A phenylalanine on a target helix, flanked by aliphatic side chains and facing a set of strands, is the most distinctive residue of this site. The target is a bacterial BFN domain-containing protein, and the binder is a 73-residue minibinder.

Target sequence: MVDRSNDRISLRVAYLITGIHAVPGSNLLLLESSDEPDSVIPVVIGHREAEAIREGLTQNYKERPSPYDLFVNMVEIADQEVVEVLIDKVKKGAYHAKITIVVNDKKIQLDSRTSDAISIALRTHSPFFTTREVFELSRRDKSQYAALIQKQPKITNDEKDGSEFKDFLDEANLEELQEE

Starting design: MVKLKDVVKELKELYEDDDDGTAEDYVDFINEKQGKADPSEDLGFLFLAAMVAYLAENNPDGIEKFLDFLLDQ

Structure prediction before any mutation:
Amino acid sequence: MVDRSNDRISLRVAYLITGIHAVPGSNLLLLESSDEPDSVIPVVIGHREAEAIREGLTQNYKERPSPYDLFVNMVEIADQEVVEVLIDKVKKGAYHAKITIVVNDKKIQLDSRTSDAISIALRTHSPFFTTREVFELSRRDKSQYAALIQKQPKITNDEKDGSEFKDFLDEANLEELQEE
Amino acid sequence: MVKLKDVVKELKELYEDDDDGTAEDYVDFINEKQGKADPSEDLGFLFLAAMVAYLAENNPDGIEKFLDFLLDQ
Repeated sequence: MVDRSNDRISLRVAYLITGIHAVPGSNLLLLESSDEPDSVIPVVIGHREAEAIREGLTQNYKERPSPYDLFVNMVEIADQEVVEVLIDKVKKGAYHAKITIVVNDKKIQLDSRTSDAISIALRTHSPFFTTREVFELSRRDKSQYAALIQKQPKITNDEKDGSEFKDFLDEANLEELQEE
Repeated sequence: MVKLKDVVKELKELYEDDDDGTAEDYVDFINEKQGKADPSEDLGFLFLAAMVAYLAENNPDGIEKFLDFLLDQ
């Protein structure tokens, strides 16, 4: 059988777009498959969800653990394991996910919104997937987001107290960015 | 809208009516309720489901103590 119903489309975070002035407080997560790099799945997320995903992407360890760090620690202390995340449904633009954990060799699926599941997957280094059905329903041409992608600032702290020092750093960083 | 604390109460009633539930039975119940709750409580539901799954597999008698602890908050 060439059409495996369990075949999952592997995803990764391609872009996390924040600071969208036209939609304050909303952020855009673009997920892509390595098999179809010209397509993305756009997921609209809130500010807190975007920050949690950014922390997972950069592995920026804060002095105080986030709730996602605490969840992962609890799973590890209890000898459970997060083995995968699957984005399995989309309805009216809302994405649903399942987090599969192993408890005493038994797989248990936890329901989750997709942003939380991705934050957990990034922290556990777990693969995350979607189904062919969700991918086909949700994918968009990446070129539709080109302007937003080009405006995306680097993942840095947004500090204003060092403006003179920032001007010096921005001059150096701007030359580096423009060589691309 | 379903609240996490109300789900804890319902889960305790479910346990008292039939303490022979499996980890999957408890998690299926929690997942169904989570689908009717505010997304802001999503992590709370994840913590509840993971802990109850652990207890159901390793220390089923501890489920009632855990739920009682949560309700005393």

All structures and changes in binding described here are computed, and none has been checked by experiment.

Below, residues numbered up to 58 are the binder's, and those from 67 upward are the target's. The binder's third helix lays L43, L46, F47, A50 and M51 across the nonpolar surface around target F71, while its second helix meets the target strand from I108 to D111. The starting design is our first running best.

Round 1 combines D42E and L46N, and the predicted hold on the target is far looser than the running best's. Binder D42 hydrogen-bonds to target S112 and the R113 backbone, and L46 nestles among F71, I99, L110 and S112. The variant cannot be placed reliably. Burying a polar amide is a likely cost, but the two substitutions are not separated.

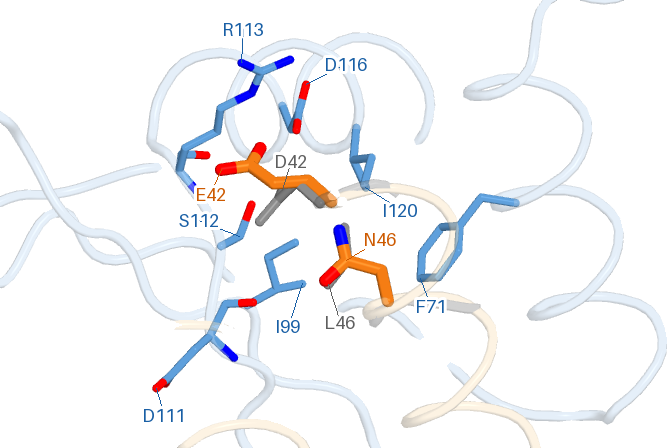
L46N and D42E are overlaid on the earlier pose, with old side chains gray, new ones orange, and target residues including F71, I99, S112 and R113 blue. Dashes in these pictures mark polar contacts in a single prediction; a bond that most other predictions lack is treated as absent in the text.

Round 2 tries L43A, and the modelled interface is plausibly much less stable. The leucine covers target P67 and Y68, which a methyl group probably cannot reach, and no dependable binding position emerges.

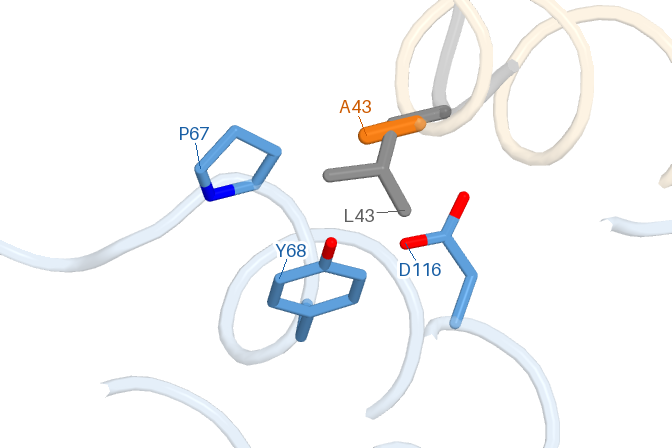
L43A is shown beside target P67, Y68 and D116.

In round 3, the A53K variant shows greatly reduced predicted binding. Alanine in the third helix only grazes target V103. The lysine's placement is uncertain, but a long cation may be unwelcome beside that valine and the nearby K106.

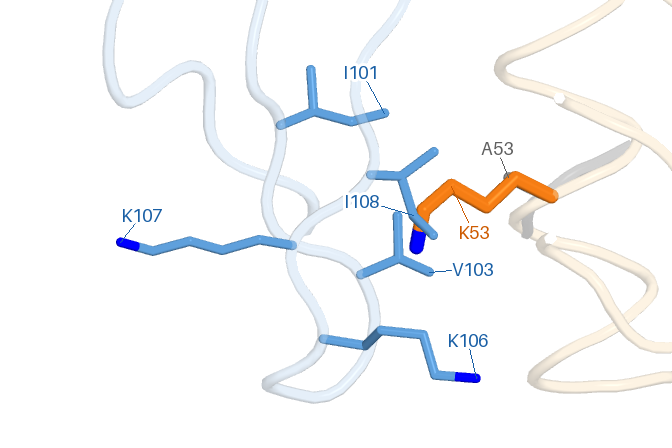
A53K is overlaid on the earlier pose near target V103, K106 and I108.

Following P39F and L46E in round 4, computed binding is sharply reduced. Binder P39, in a loop, rests against target R113, and the variant yields no trustworthy complex. A carboxylate in the leucine's nonpolar pocket is probably costly, though losing the proline may also matter.

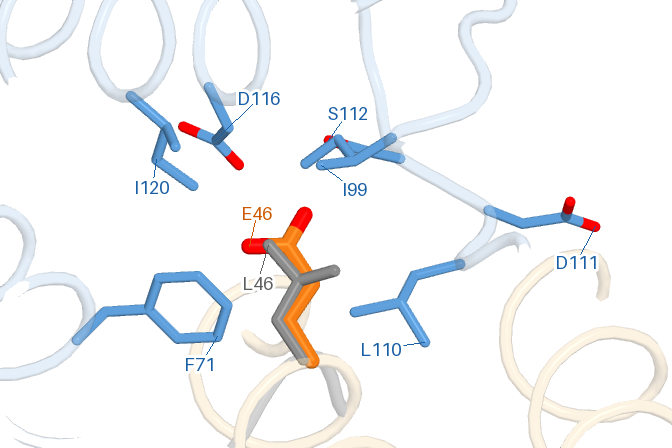
L46E is overlaid on the earlier pose among target F71, I99, L110 and S112.

With L46W in round 5, predicted binding comes out far weaker than for the running best. Tryptophan is hydrophobic, yet the binder finds no convincing fit, which suggests that the pocket between target F71, I99 and L110 has limited room.

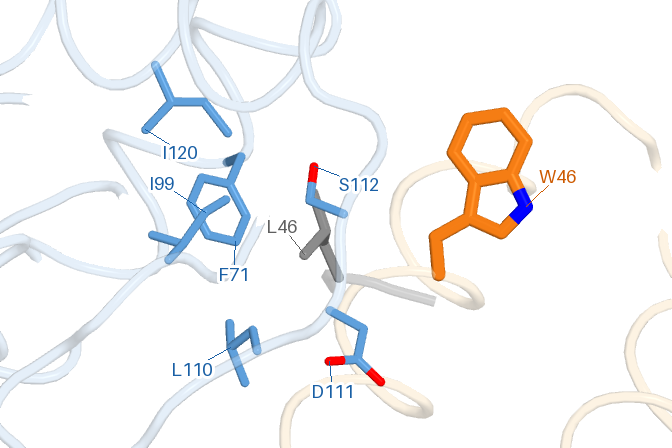
L46W is shown among target F71, I99, L110 and S112.

Round 6 tries L43F, and the predicted hold is looser. The ring keeps the leucine's contacts with target P67 and Y68 and adds F71, but binder D42 loses its hydrogen bond and packing with S112. A rigid ring may gain its contact by displacing a neighbour.

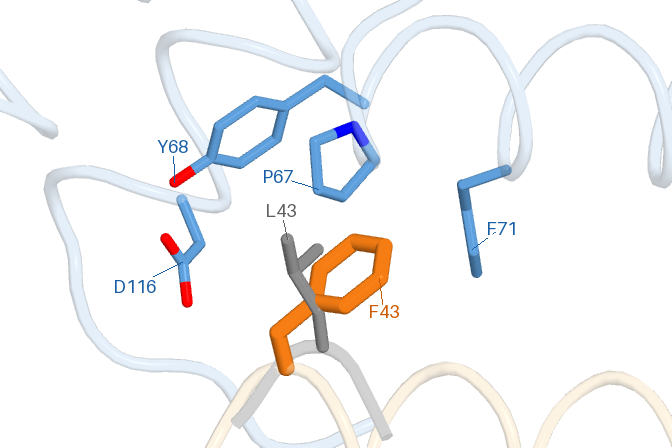
L43F is shown with target P67, Y68, F71 and D116.

After V27S and E57Q in round 7, the modelled interface is plausibly far less stable. Binder V27 leans on target I108, while E57 lies against V103 and forms a salt bridge with K106. The new contacts are unresolved, and either the lost nonpolar surface or the lost charge could be responsible.

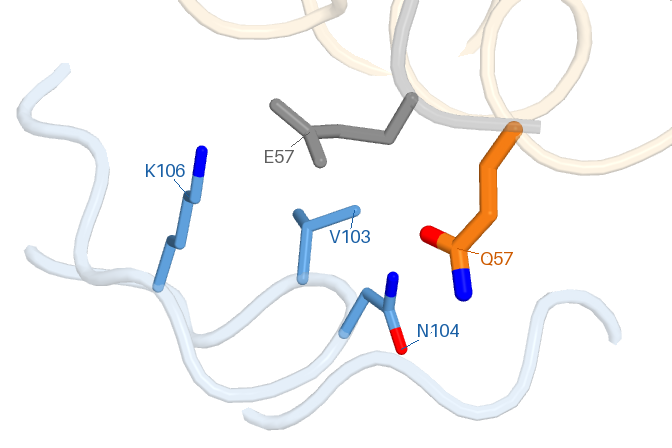
E57Q is shown near target V103, N104 and K106.

In round 8, the E57K variant shows much poorer predicted binding. No reliable arrangement emerges, but reversing the charge presumably turns attraction to target K106 into repulsion.

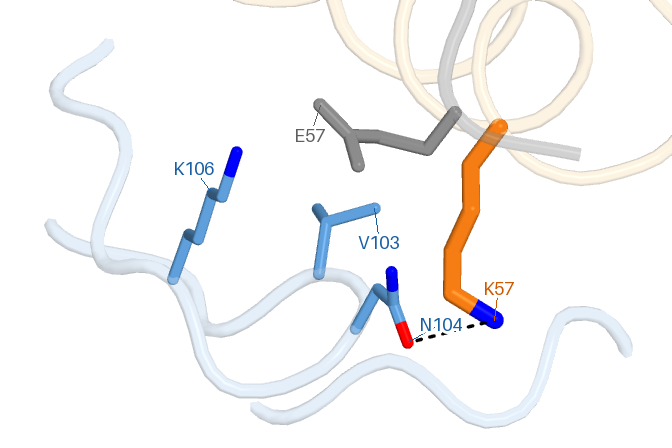
E57K is shown near target V103, N104 and K106.

Following N58W in round 9, computed binding is reduced. The asparagine hydrogen-bonds to N104 in a target loop, whereas tryptophan merely rests against it. Binder E57 gains a hydrogen bond to N104 and L43 reaches D116, but these gains apparently do not make up for replacing the small polar partner.

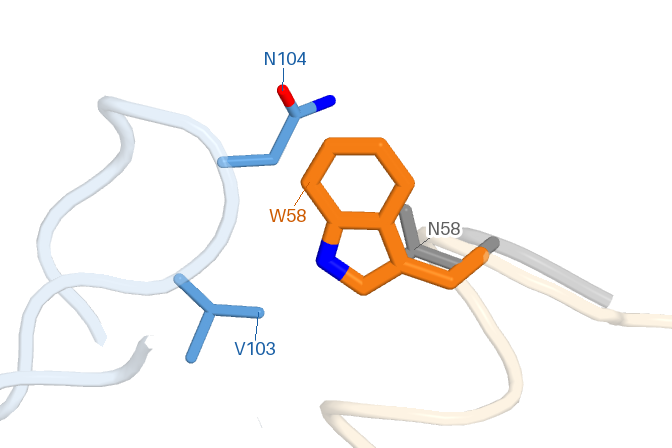
N58W is shown beside target V103 and N104.

With L46F in round 10, predicted binding comes out far weaker. Even this smaller aromatic leaves the binder without a credible placement. The pocket beside target F71 seems to select for leucine's size and branched shape as well as its hydrophobicity.

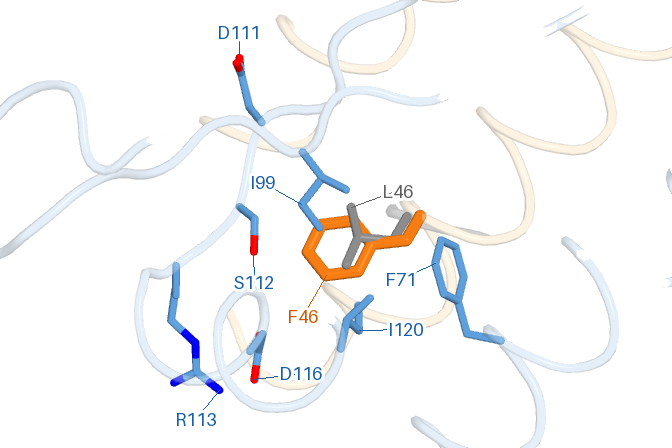
L46F is shown with target F71, I99, S112 and I120.

Round 11 tries A50W, and the predicted hold is looser than the running best's. Alanine touches target F71 and hydrogen-bonds through its backbone to Q80. Tryptophan still engages both and spreads onto M74, V75 and A78, but binder D42 loses its hydrogen bonds to S112 and R113. The bulk may lever the helix out of position.

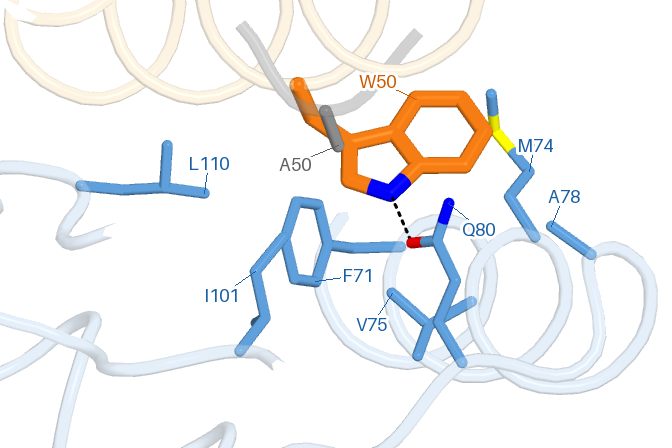
A50W is shown among target F71, M74, V75, A78 and Q80.

After Q34Y in round 12, the modelled interface is plausibly more stable. Glutamine in the second helix contacts only target D111. Tyrosine also covers S112 and hydrogen-bonds to the R113 backbone, so a ring with a polar tip appears to suit this strand. Meanwhile binder D42 trades its bonds to S112 and that backbone for a salt bridge with R113. Q34Y is carried forward.

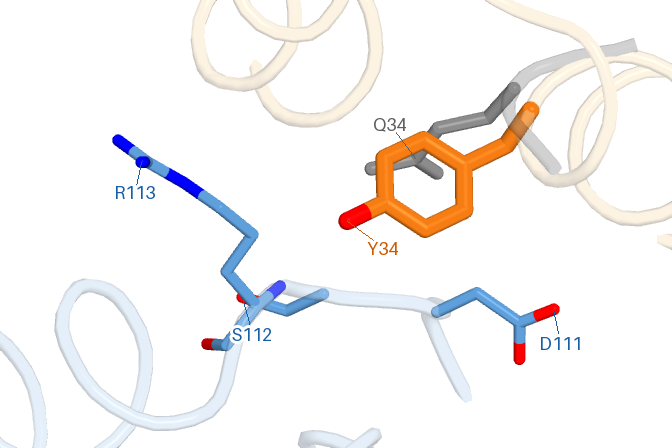
Q34Y is shown along target D111, S112 and R113.

In round 13, the variant with D42S and L43M shows greatly improved predicted binding. The aspartate, despite its salt bridge, sits close to the like charge of target D116. Serine hydrogen-bonds to D116 instead and still touches R113. Methionine keeps the leucine's contacts with P67, Y68 and D116 and adds F71, while binder E24 gains contact with I108. Relieved repulsion and flexible packing may both help, and neither can be credited alone. Both substitutions join the running best.

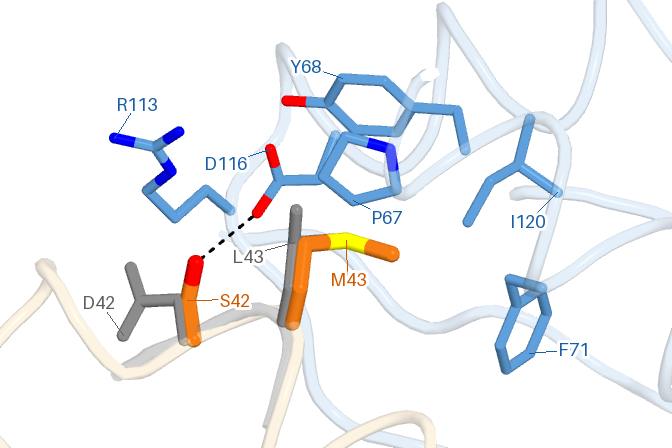
L43M and D42S are shown with target P67, Y68, F71, R113 and D116.

Following A53K on this new background in round 14, computed binding is again sharply reduced. The alanine lightly brushes target V103 and I108, and the lysine variant has no settled position. A residue that makes little contact may still have little space around it.

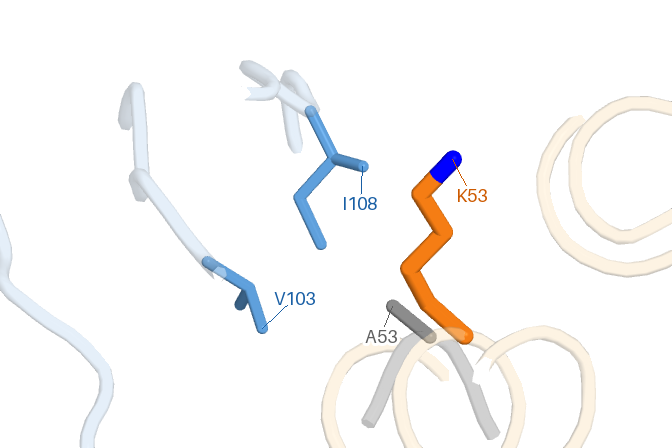
A53K is shown near target V103 and I108.

With A23I and Y34H in round 15, predicted binding comes out about equal to the running best. Alanine scarcely reaches target I108, whereas isoleucine presses against both it and V103. Histidine exchanges the tyrosine's contacts for a hydrogen bond to the D111 backbone. Binder N31 gains contact with L110, while E24 loses I108 and a salt bridge to K106. Gains and losses may cancel, and neither substitution is kept.

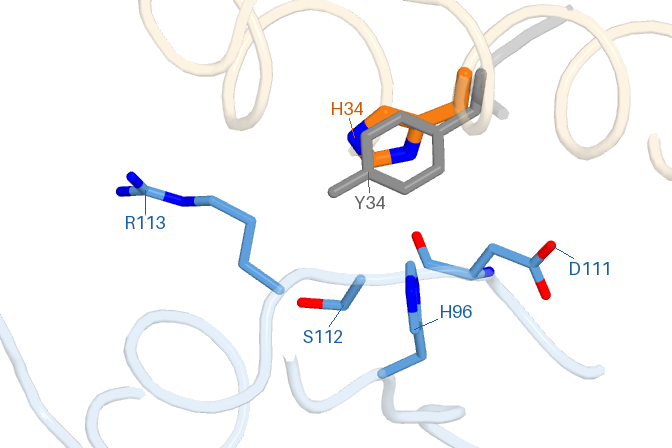
Y34H is shown with target H96, D111, S112 and R113.

Round 16 pairs Y34E with S42T, and the predicted hold is looser. Glutamate still touches target S112, but gives up the bond to the R113 backbone and brings negative charge close to D111. Threonine preserves the serine's contacts, so the glutamate is the likelier cause, although it is not tested alone.

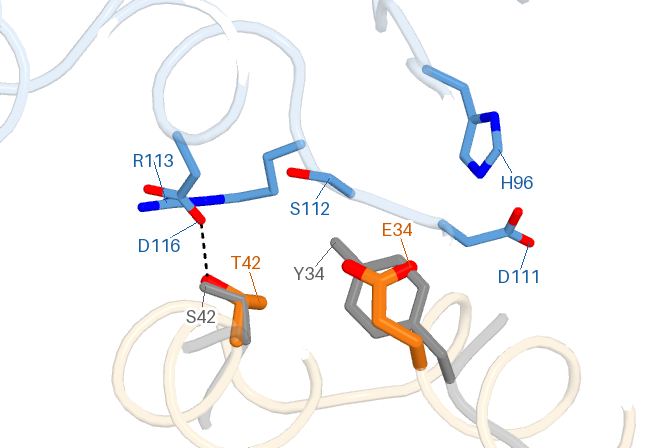
Y34E and S42T are shown with target D111, S112, R113 and D116.

After A49G in round 17, the modelled interface is plausibly more stable. Both residues only skim target L110, so local contacts do not explain the gain. Elsewhere, binder S42 adds hydrogen bonds to S112 and the R113 backbone, and P39 meets R113. Removing the methyl perhaps lets the third helix settle. A49G is carried forward.

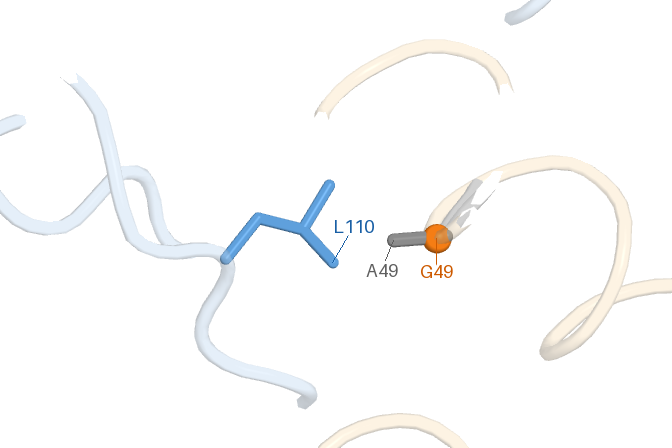
A49G is shown beside target L110.

In round 18, the G21L variant shows essentially unchanged predicted binding. Neither residue at this loop position makes lasting contact with the target, and the running best stands.

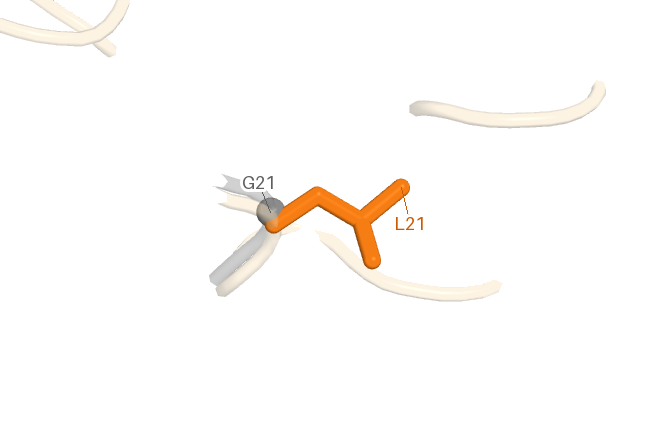
G21L is shown with no target residue close enough to draw.

The best design overall carries Q34Y, D42S, L43M and A49G, and it is predicted to bind far better than the starting design.

Final sequence: MVKLKDVVKELKELYEDDDDGTAEDYVDFINEKYGKADPSESMGFLFLGAMVAYLAENNPDGIEKFLDFLLDQ

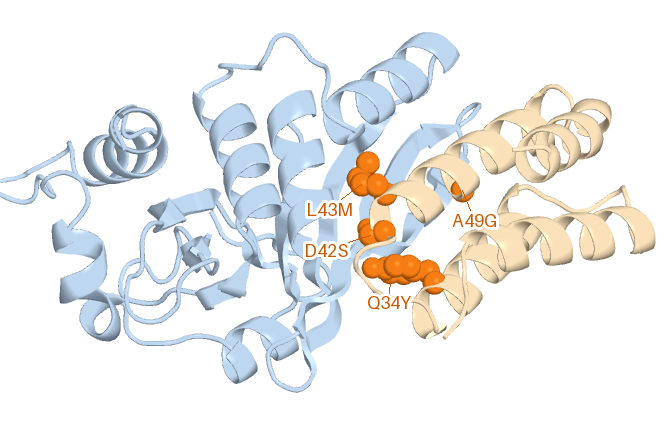
The final complex has the target in pale blue and the binder in pale orange, with side chains that differ from the start as orange spheres.

The predictions favor a closely fitted nonpolar core around target F71: leucine at binder position 46 and a long aliphatic side chain such as methionine at 43, alongside the unvaried F47 and M51. They favor small residues nearby, with glycine at 49 and alanine at 50 and 53. At one edge they prefer tyrosine at 34, reaching the R113 backbone, and serine at 42 facing D116, a choice tested only together with M43. At the other they prefer an acid at 57 for K106 and a small hydrogen-bonding amide at 58 for N104. They argue against aromatic and probably polar residues at 46, alanine or phenylalanine at 43, tryptophan at 50 or 58, lysine at 53 or 57, and probably acids beside target D111 and D116.